The surface to be covered belongs to a group 1 truncated hemoglobin from Bacteroidota. It is made of helices that mix greasy and polar side chains, bordered by a glycine-rich loop. The binder is a nanobody, and its three recognition loops are CDR1, CDR2 and CDR3.

Target: MKPLKFIIILLVAVTMANCSKSADNKNSNEKTVEVVEVTQTELSLYDRLGGAEGISLIVDDIIDAHINNPVIGAKFAHLKGNPEQLAVFQQHVKEFLGAGTGGTEKYTGKDIPTAHKGLQTTSTEFISTVDDIMKVLSQHNIDDQTKKDMLYIVYSFKDQIIGG

Starting nanobody: QVQLVESGGGLVQPGGSLRLSCAASRSSLLMSSYGWYRQAPGKERESVASHDLRNITTYADSVKGRFTISRDNAKNTVYLQMNSLKPEDTAVYYCTTKPFGAPEPSWGQGTQVTVSS

This is the structural model for those sequences.
Amino acid sequence: MKPLKFIIILLVAVTMANCSKSADNKNSNEKTVEVVEVTQTELSLYDRLGGAEGISLIVDDIIDAHINNPVIGAKFAHLKGNPEQLAVFQQHVKEFLGAGTGGTEKYTGKDIPTAHKGLQTTSTEFISTVDDIMKVLSQHNIDDQTKKDMLYIVYSFKDQIIGG
Amino acid sequence: QVQLVESGGGLVQPGGSLRLSCAASRSSLLMSSYGWYRQAPGKERESVASHDLRNITTYADSVKGRFTISRDNAKNTVYLQMNSLKPEDTAVYYCTTKPFGAPEPSWGQGTQVTVSS
């Protein structure tokens, strides 16, 4: 059985791959303030999400939010009471997000349009998944710029997800 | 930082075909824009094919219908299938990718394509 084939992947649309130079942009020169090179390199999105550990916790909470969301929860109902399937789905999403945001994880699953084909996701459902994601990021104290970057990525996938 | 290595170039007769490969390492191509550029001697580098995060593919007019860009996620590799090659396609071909949020794109070293009798 290939549980990966049933991934309803609104969630995975939030990844970004980023290998920018390390966090070297923030202004600051004062000695008591470590002289952050004015050319401060942005941390990768992976690092800004807390690396493998942070992403793992965020993904778990996002999936839990989706399962309990009355707008979209029915599309995740097959995971309730199925801990093996849930764990496979969780791991798959962690790999997608990790690989896409600049980590070393490997993702071998479906692309966004293929993963959502046949689901007929509505605009209301899409917005509801975005709301879950943004709420979870806030609960994990993710900074405003990182949340904006995540929102941009999720929205960039909108036309690949809705109506499929 | 993503690292790109091109291969598949060579000498081919007019009308022939080549498939260029661009293997990415150190980072995934997932959710990155990517593309192929080329530079002939004495000319500026020009875009040949590109694919963005929204899943939109764009080709230069001079190659439309003859070239196809694609990606294999499992192999973390981008391809350029070049058919019906012409002498004016002779150039060094460069793979490029830009992960979202990266300040600048990454480039491969290039692979030579020569179309000659």
């Amino acid at each position: 059985m290939k549980p990966l084939k049933f991934i309803i992947i609104l969630l995975v649309a939030v990844t970004m791959a980023n290998c920018s130079k390390s966090a070297d942009n923030k202004n600051s020169n004062e000695k008591t303030v470590e002289v952050v090179e004015v050319t401060q390199t942005e941390l990768s999105l992976y690092d800004r999400l807390g690396g493998a550990e942070g992403i793992s916790l965020i993904v778990d909470d996002i999936i839990d939010a989706h399962i309990n969301n009355p707008v979209i929860g029915a599309k995740f109902a097959h995971l309730k009471g199925n801990p093996e399937q849930l764990a496979v789905f969780q791991q798959h999403v962690k790999e997608f997000l990790g690989a896409g945001t600049g980590g070393t994880e490997k993702y071998t699953g479906k692309d966004i349009p293929t993963a959502h084909k046949g689901l007929q996701t509505t605009s209301t459902e899409f917005i509801s998944t975005v709301d879950d994601i943004m709420k979870v990021l806030s609960q994990h104290n993710i900074d405003d710029q990182t949340k904006k970057d995540m929102l941009y990525i999720v929205y960039s996938f909108k036309d690949q997800i809705i109506g499929g | 930082q993503v690292q790109l290595v091109e291969s598949g170039g060579g000498l081919v007769q007019p009308g022939g075909s080549l498939r260029l490969s661009c293997a990415a390492s150190r980072s995934s191509l997932l959710m990155s824009s990517y593309g192929w550029y080329r530079q002939a001697p004495g000319k500026e580098r020009e875009s040949v094919a590109s694919h963005d995060l929204r899943n939109i593919t764009t080709y230069a007019d001079s190659v439309k219908g003859r070239f196809t860009i694609s990606r294999d996620n499992a192999k973390n590799t981008v391809y350029l299938q070049m058919n019906s090659l012409k002498p004016e396609d002779t150039a060094v071909y460069y793979c490029t990718t830009k992960p979202f949020g990266a300040p600048e794109p990454s480039w491969g070293q290039g692979t030579q394509v020569t179309v000659s009798s």

Every structure and binding change here is computed from modelled interfaces, not measured. Residues are numbered sequentially along each chain, not by an antibody scheme. Each variant is built on and compared with the parent sequence, the best design so far. At the outset that is the starting nanobody, which the model cannot place on the target with confidence.

## Ser32 to proline

Serine 32 to proline stiffens CDR1, at a residue with no established contacts. One would expect this variant to bind more weakly than the parent sequence. Its placement stays uncertain, so contacts offer no explanation.

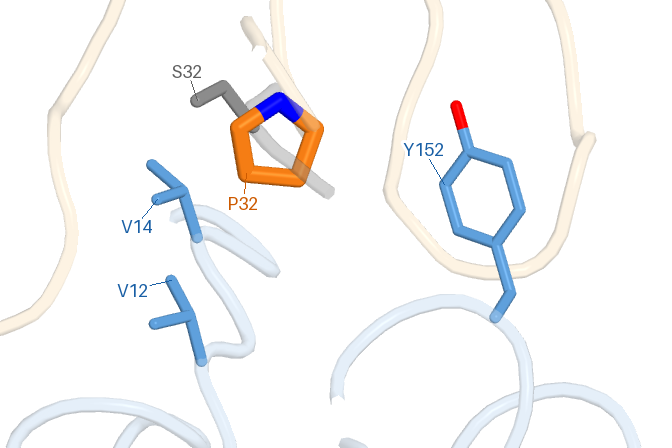
Ser32 to proline near target Val12, Val14 and Tyr152, the old binder overlaid on the new pose, with the old side chain gray, the new one orange and target residues blue. Each close-up shows one of several predicted models, with close polar atoms joined by dashes; only those that persist from model to model count as bonds in the text.

## Phe100 to histidine, Gly101 to valine

Swap phenylalanine 100 to histidine and glycine 101 to valine, two CDR3 residues without known partners, and the nanobody ends up a weaker predicted binder. No reliable pose emerges, and neither substitution can be singled out.

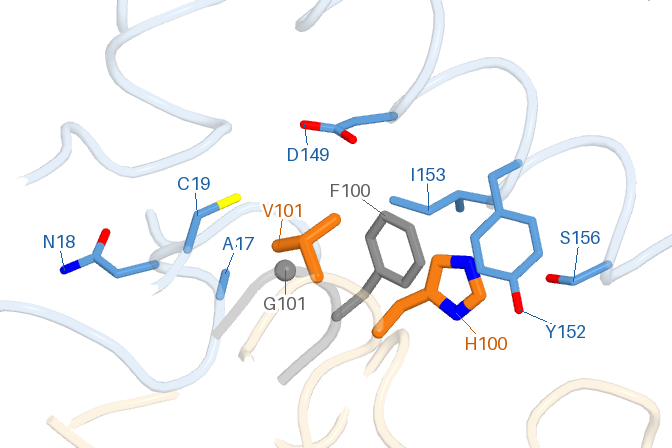
Phe100 to histidine and Gly101 to valine, with target Asp149, Tyr152 and Ile153.

## Arg54 to glycine

Arginine 54 to glycine removes a positive side chain, so far unplaced, from CDR2. Predicted affinity is lower, and the binding site remains unresolved.

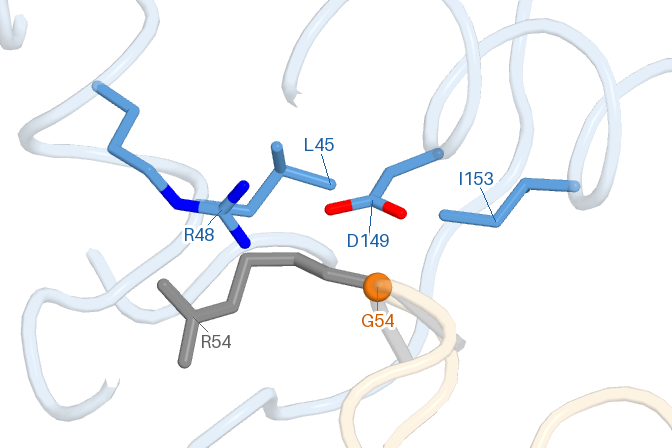
Arg54 to glycine near target Leu45, Arg48 and Asp149, the old binder overlaid on the new pose.

## Leu53 to tryptophan, Pro99 to tyrosine

Leucine 53 to tryptophan in CDR2 and proline 99 to tyrosine in CDR3 put aromatic rings where no contacts are established. The pair is expected to weaken binding. The added bulk produces no trustworthy pose.

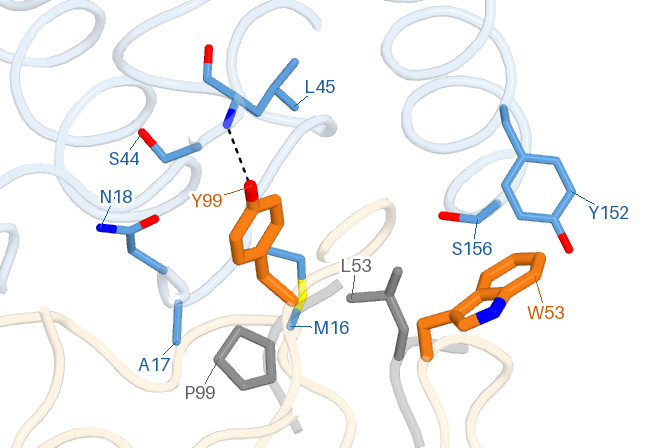
Leu53 to tryptophan and Pro99 to tyrosine, with target Leu45, Tyr152 and Ser156.

## Leu53 to proline

Change the same leucine 53 to proline, and modelled binding comes out weaker. There is still no dependable interface to say why, and the starting nanobody remains the parent sequence.

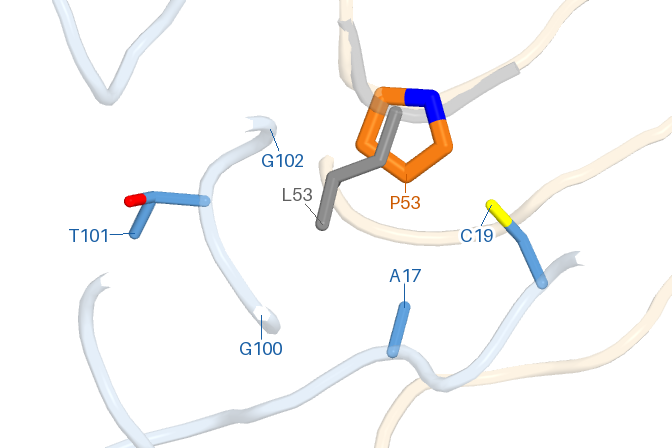
Leu53 to proline near target Gly100, Thr101 and Gly102, the old binder overlaid on the new pose.

## Met31 to phenylalanine, Gly101 to leucine

This variant combines methionine 31 to phenylalanine in CDR1 with glycine 101 to leucine in CDR3, neither old residue having a defined partner. Predicted affinity is far higher, and both substitutions enter the parent sequence.

The nanobody now has a confident pose. Its Phe31 nestles against target Phe96, Leu97, Gly100, Thr101, Ile153 and Phe157, a largely nonpolar patch well suited to an aromatic ring. Its Leu101 only grazes target Leu45, Arg48 and Asp149. The contacts suggest Phe31 is an anchor, but this variant cannot divide the credit.

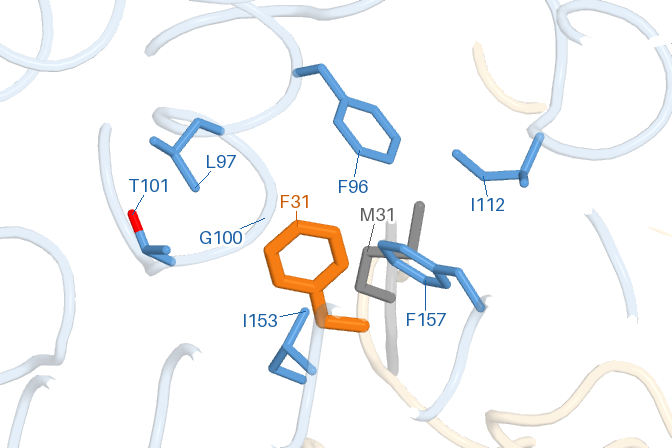
Met31 to phenylalanine among target Phe96, Leu97, Ile153 and Phe157.

## Leu101 to proline

Leucine 101 to proline replaces that glancing contact with target Leu45, Arg48 and Asp149. One would expect tighter binding, and the proline is carried forward. It rests against target Asp149. Its compact ring may fit this polar edge better, or steady CDR3.

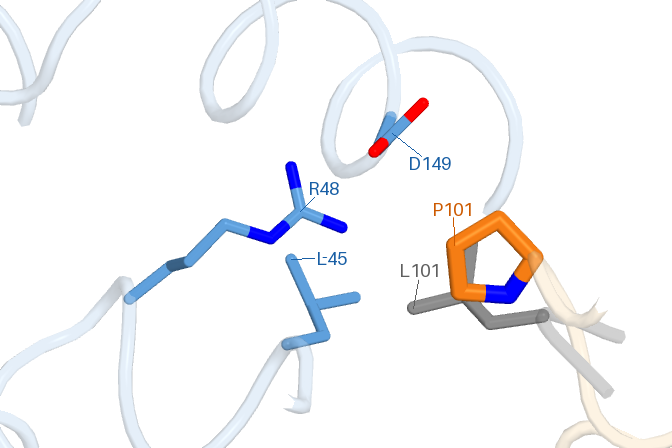
Leu101 to proline beside target Leu45, Arg48 and Asp149.

## Phe31 to isoleucine

Swap phenylalanine 31 to isoleucine, at the nonpolar patch around target Phe96 and Phe157, and the nanobody becomes a far weaker predicted binder. The pose turns uncertain. Greasiness alone seems insufficient: a shorter, branched side chain probably cannot fill the space as a flat ring does.

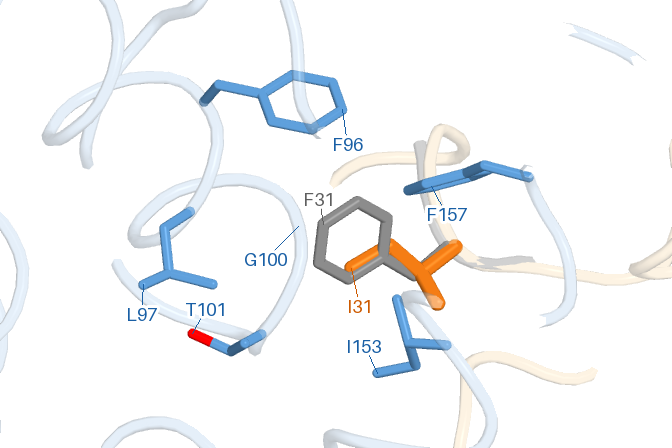
Phe31 to isoleucine near target Phe96, Ile153 and Phe157, the variant overlaid on the earlier pose.

## Phe31 to tyrosine, Phe100 to alanine

Phenylalanine 31 to tyrosine adds a hydroxyl at the same patch, while phenylalanine 100 to alanine removes a ring lying against target Asp149, Tyr152 and Ile153. Computed affinity is far lower. The model can no longer place the nanobody reliably, and either substitution could be responsible.

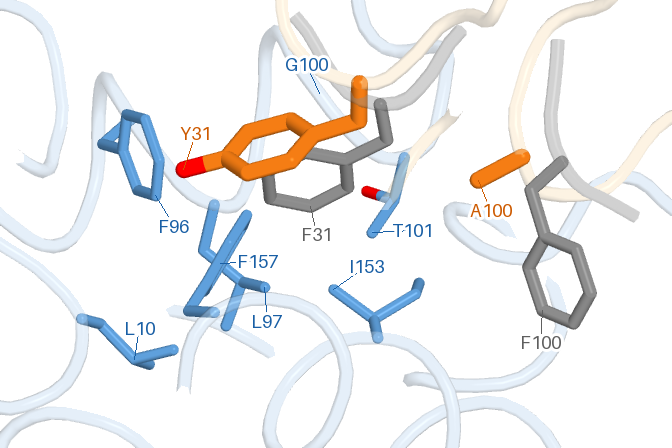
Phe31 to tyrosine and Phe100 to alanine, with target Phe96, Ile153 and Phe157, the variant overlaid on the earlier pose.

## Phe31 to serine

Phenylalanine 31 to serine trades the ring in the nonpolar patch for a small polar group. The variant is expected to bind much more weakly. It adopts a different pose, with Ser31 touching target Phe157 and hydrogen bonding to Gln160 and to Ser156, including its backbone. Those bonds apparently cannot replace the buried ring.

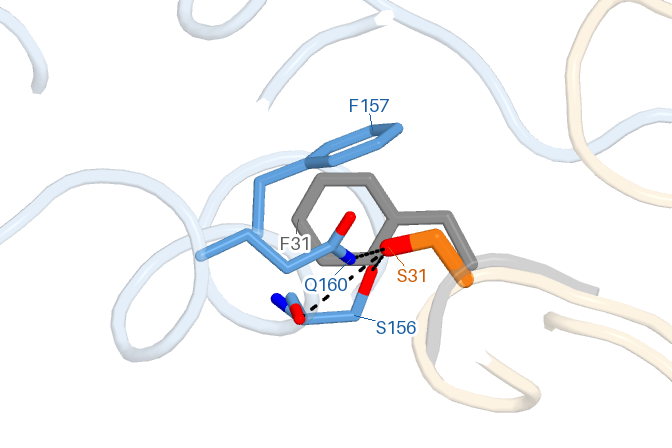
Phe31 to serine with target Ser156, Phe157 and Gln160, the old binder overlaid on the new pose.

## Phe31 to tyrosine

Make phenylalanine 31 to tyrosine the only substitution, again at the patch around target Phe96, and modelled binding ends up far weaker. No convincing pose remains. The patch probably lacks room or a partner for the hydroxyl. Tyrosine alone could thus account for the earlier double variant's decline, leaving the importance of binder Phe100 open.

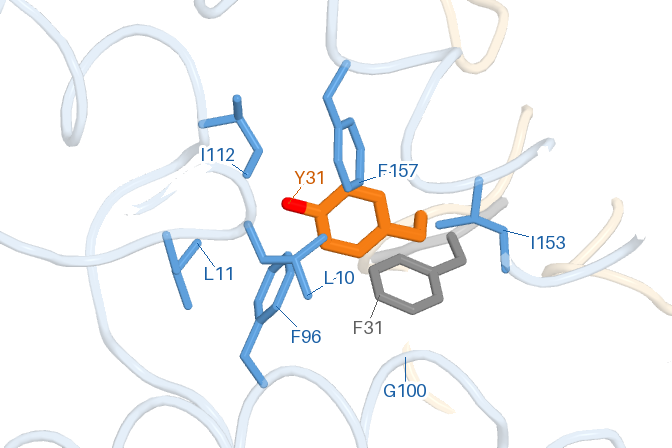
Phe31 to tyrosine near target Phe96, Ile153 and Phe157, the variant overlaid on the earlier pose.

## Leu30 to phenylalanine

Leucine 30 to phenylalanine enlarges a CDR1 residue that lies against target Phe96, Gly100 and Tyr107. Predicted affinity is lower. The ring keeps Phe96 and Tyr107 but exchanges Gly100 for Ala99, and binder Ser28 gains a hydrogen bond to that alanine's backbone. Despite the new bond, leucine's shape seems to fit better.

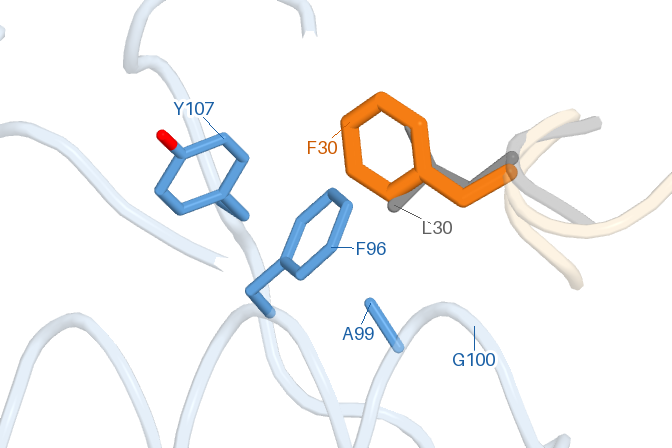
Leu30 to phenylalanine with target Phe96, Ala99, Gly100 and Tyr107.

## Arg54 to asparagine

Arginine 54 to asparagine shortens and neutralizes a side chain resting on target Ser156. One would expect about the same binding, and the parent sequence keeps arginine. Asparagine just brushes target Tyr152 and Ser156, suggesting that arginine's charge and reach add little in this pose.

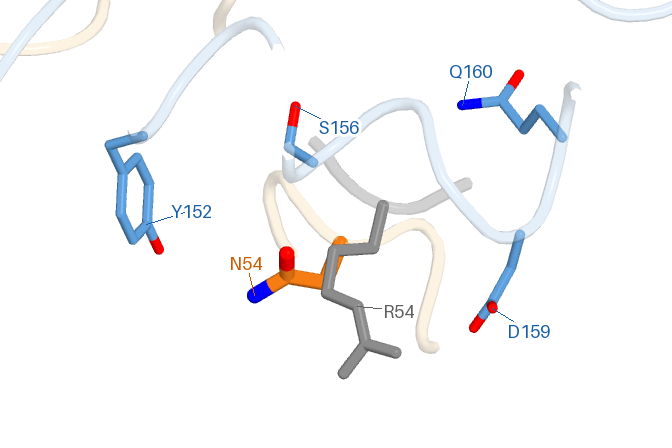
Arg54 to asparagine near target Tyr152, Ser156 and Gln160.

## Leu30 to arginine

Swap leucine 30 to arginine, where it meets target Phe96, Gly100 and Tyr107, and the result is a far weaker predicted binder. The pose is no longer dependable. A long, charged side chain is probably costly to bury in a spot that suits leucine.

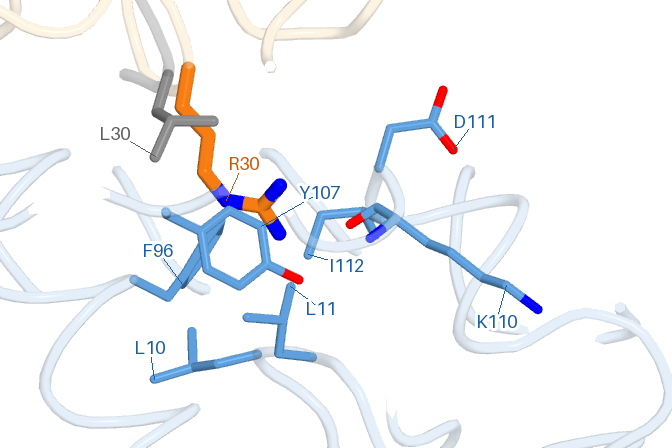
Leu30 to arginine near target Phe96 and Tyr107, the variant overlaid on the earlier pose.

## Ser27 to asparagine

Serine 27 to asparagine lengthens a CDR1 residue with no consistent target contact. Computed affinity is higher, and this variant becomes the parent sequence.

Asn27 reaches the target's loop, hydrogen bonding to the backbones of Gly103 and Glu105 and to Lys106, and leaning on Thr104. Binder Arg26 gains a bond to the backbone of target Gly100, while binder Leu53 loses touch with target Ser156. An amide both donates and accepts hydrogen bonds, which likely suits the exposed loop backbone.

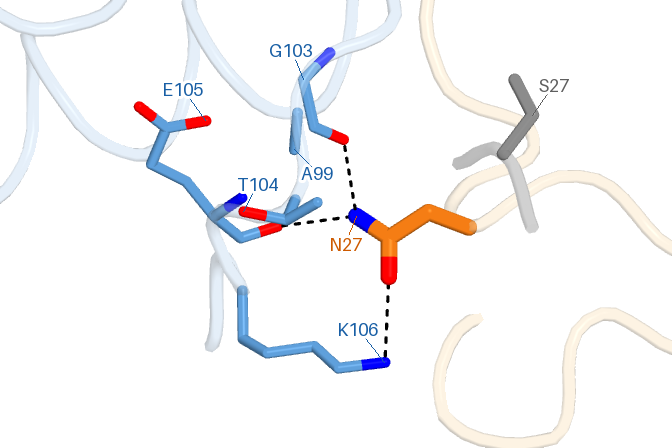
Ser27 to asparagine beside target Gly103, Thr104, Glu105 and Lys106.

## Ala102 to glutamate

Alanine 102 to glutamate adds a charge to CDR3, at a residue with no lasting target contact. The variant is expected to bind about as tightly and is not kept. Glutamate finds no steady partner either, which probably explains the indifference.

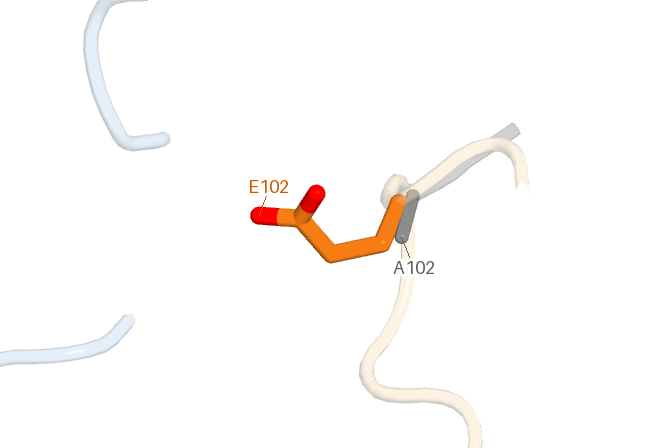
Ala102 to glutamate, with no target residue close enough to draw.

## Ser28 to glycine

Change serine 28 to glycine, removing a CDR1 side chain that touches target Ala99, and modelled binding ends up weaker. Gly28 has no steady contact. Binder Asn27 and Leu30 pick up target Ala99, and Leu53 regains target Ser156. However, Arg26 loses its bond to target Gly100, and Asn27 loses target Thr104 and Lys106. Serine may help hold CDR1 in a shape that flexible glycine relaxes.

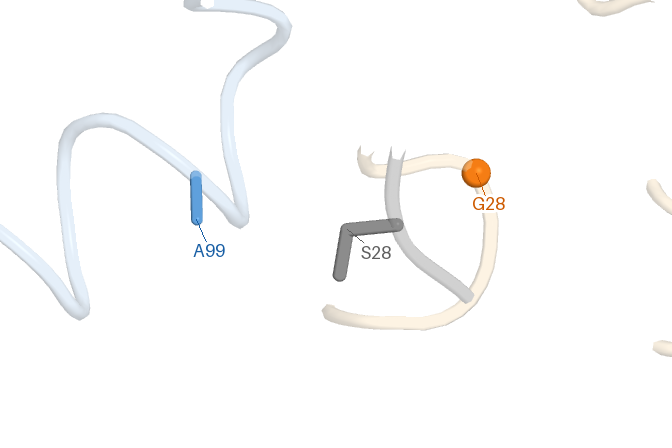
Ser28 to glycine beside target Ala99.

## What this target wants

The best design carries Asn27, Phe31 and Pro101. It has a confidently modelled interface and is predicted to bind far better than the start.

Final nanobody: QVQLVESGGGLVQPGGSLRLSCAASRNSLLFSSYGWYRQAPGKERESVASHDLRNITTYADSVKGRFTISRDNAKNTVYLQMNSLKPEDTAVYYCTTKPFPAPEPSWGQGTQVTVSS

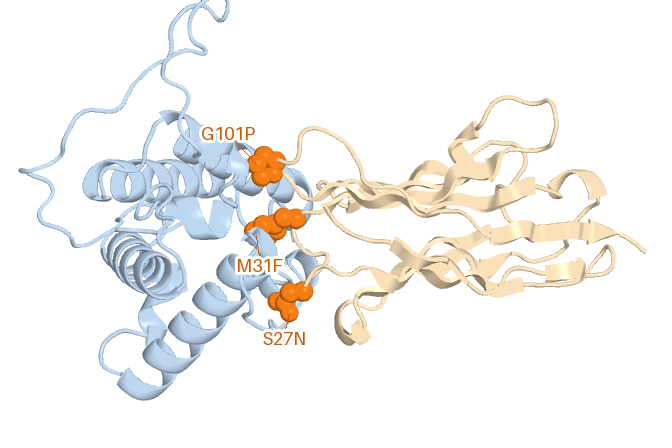
The final complex, target pale blue and binder pale orange, with side chains that differ from the start as orange spheres.

The predictions favor a CDR1 anchored by phenylalanine at binder position 31, against the patch lined by target Phe96, Leu97, Ile153 and Phe157. Beside it, they favor leucine at 30 against target Phe96 and Tyr107, serine at 28 against target Ala99, and asparagine at 27 to hydrogen bond with the target's loop.

In CDR3, they favor proline over leucine at 101, which touches target Leu45 and Asp149 in the final model. Binder Phe100 covers target Asp149, Tyr152 and Ile153, though it is never tested alone. CDR2 contributes Leu53, Arg54 and Asn55 against target Tyr152, Ser156 and Gln160, respectively. Position 54 tolerates asparagine, and 102 tolerates glutamate.

The predictions argue against isoleucine, serine or even tyrosine at 31, a ring or a positive charge at 30, and glycine at 28.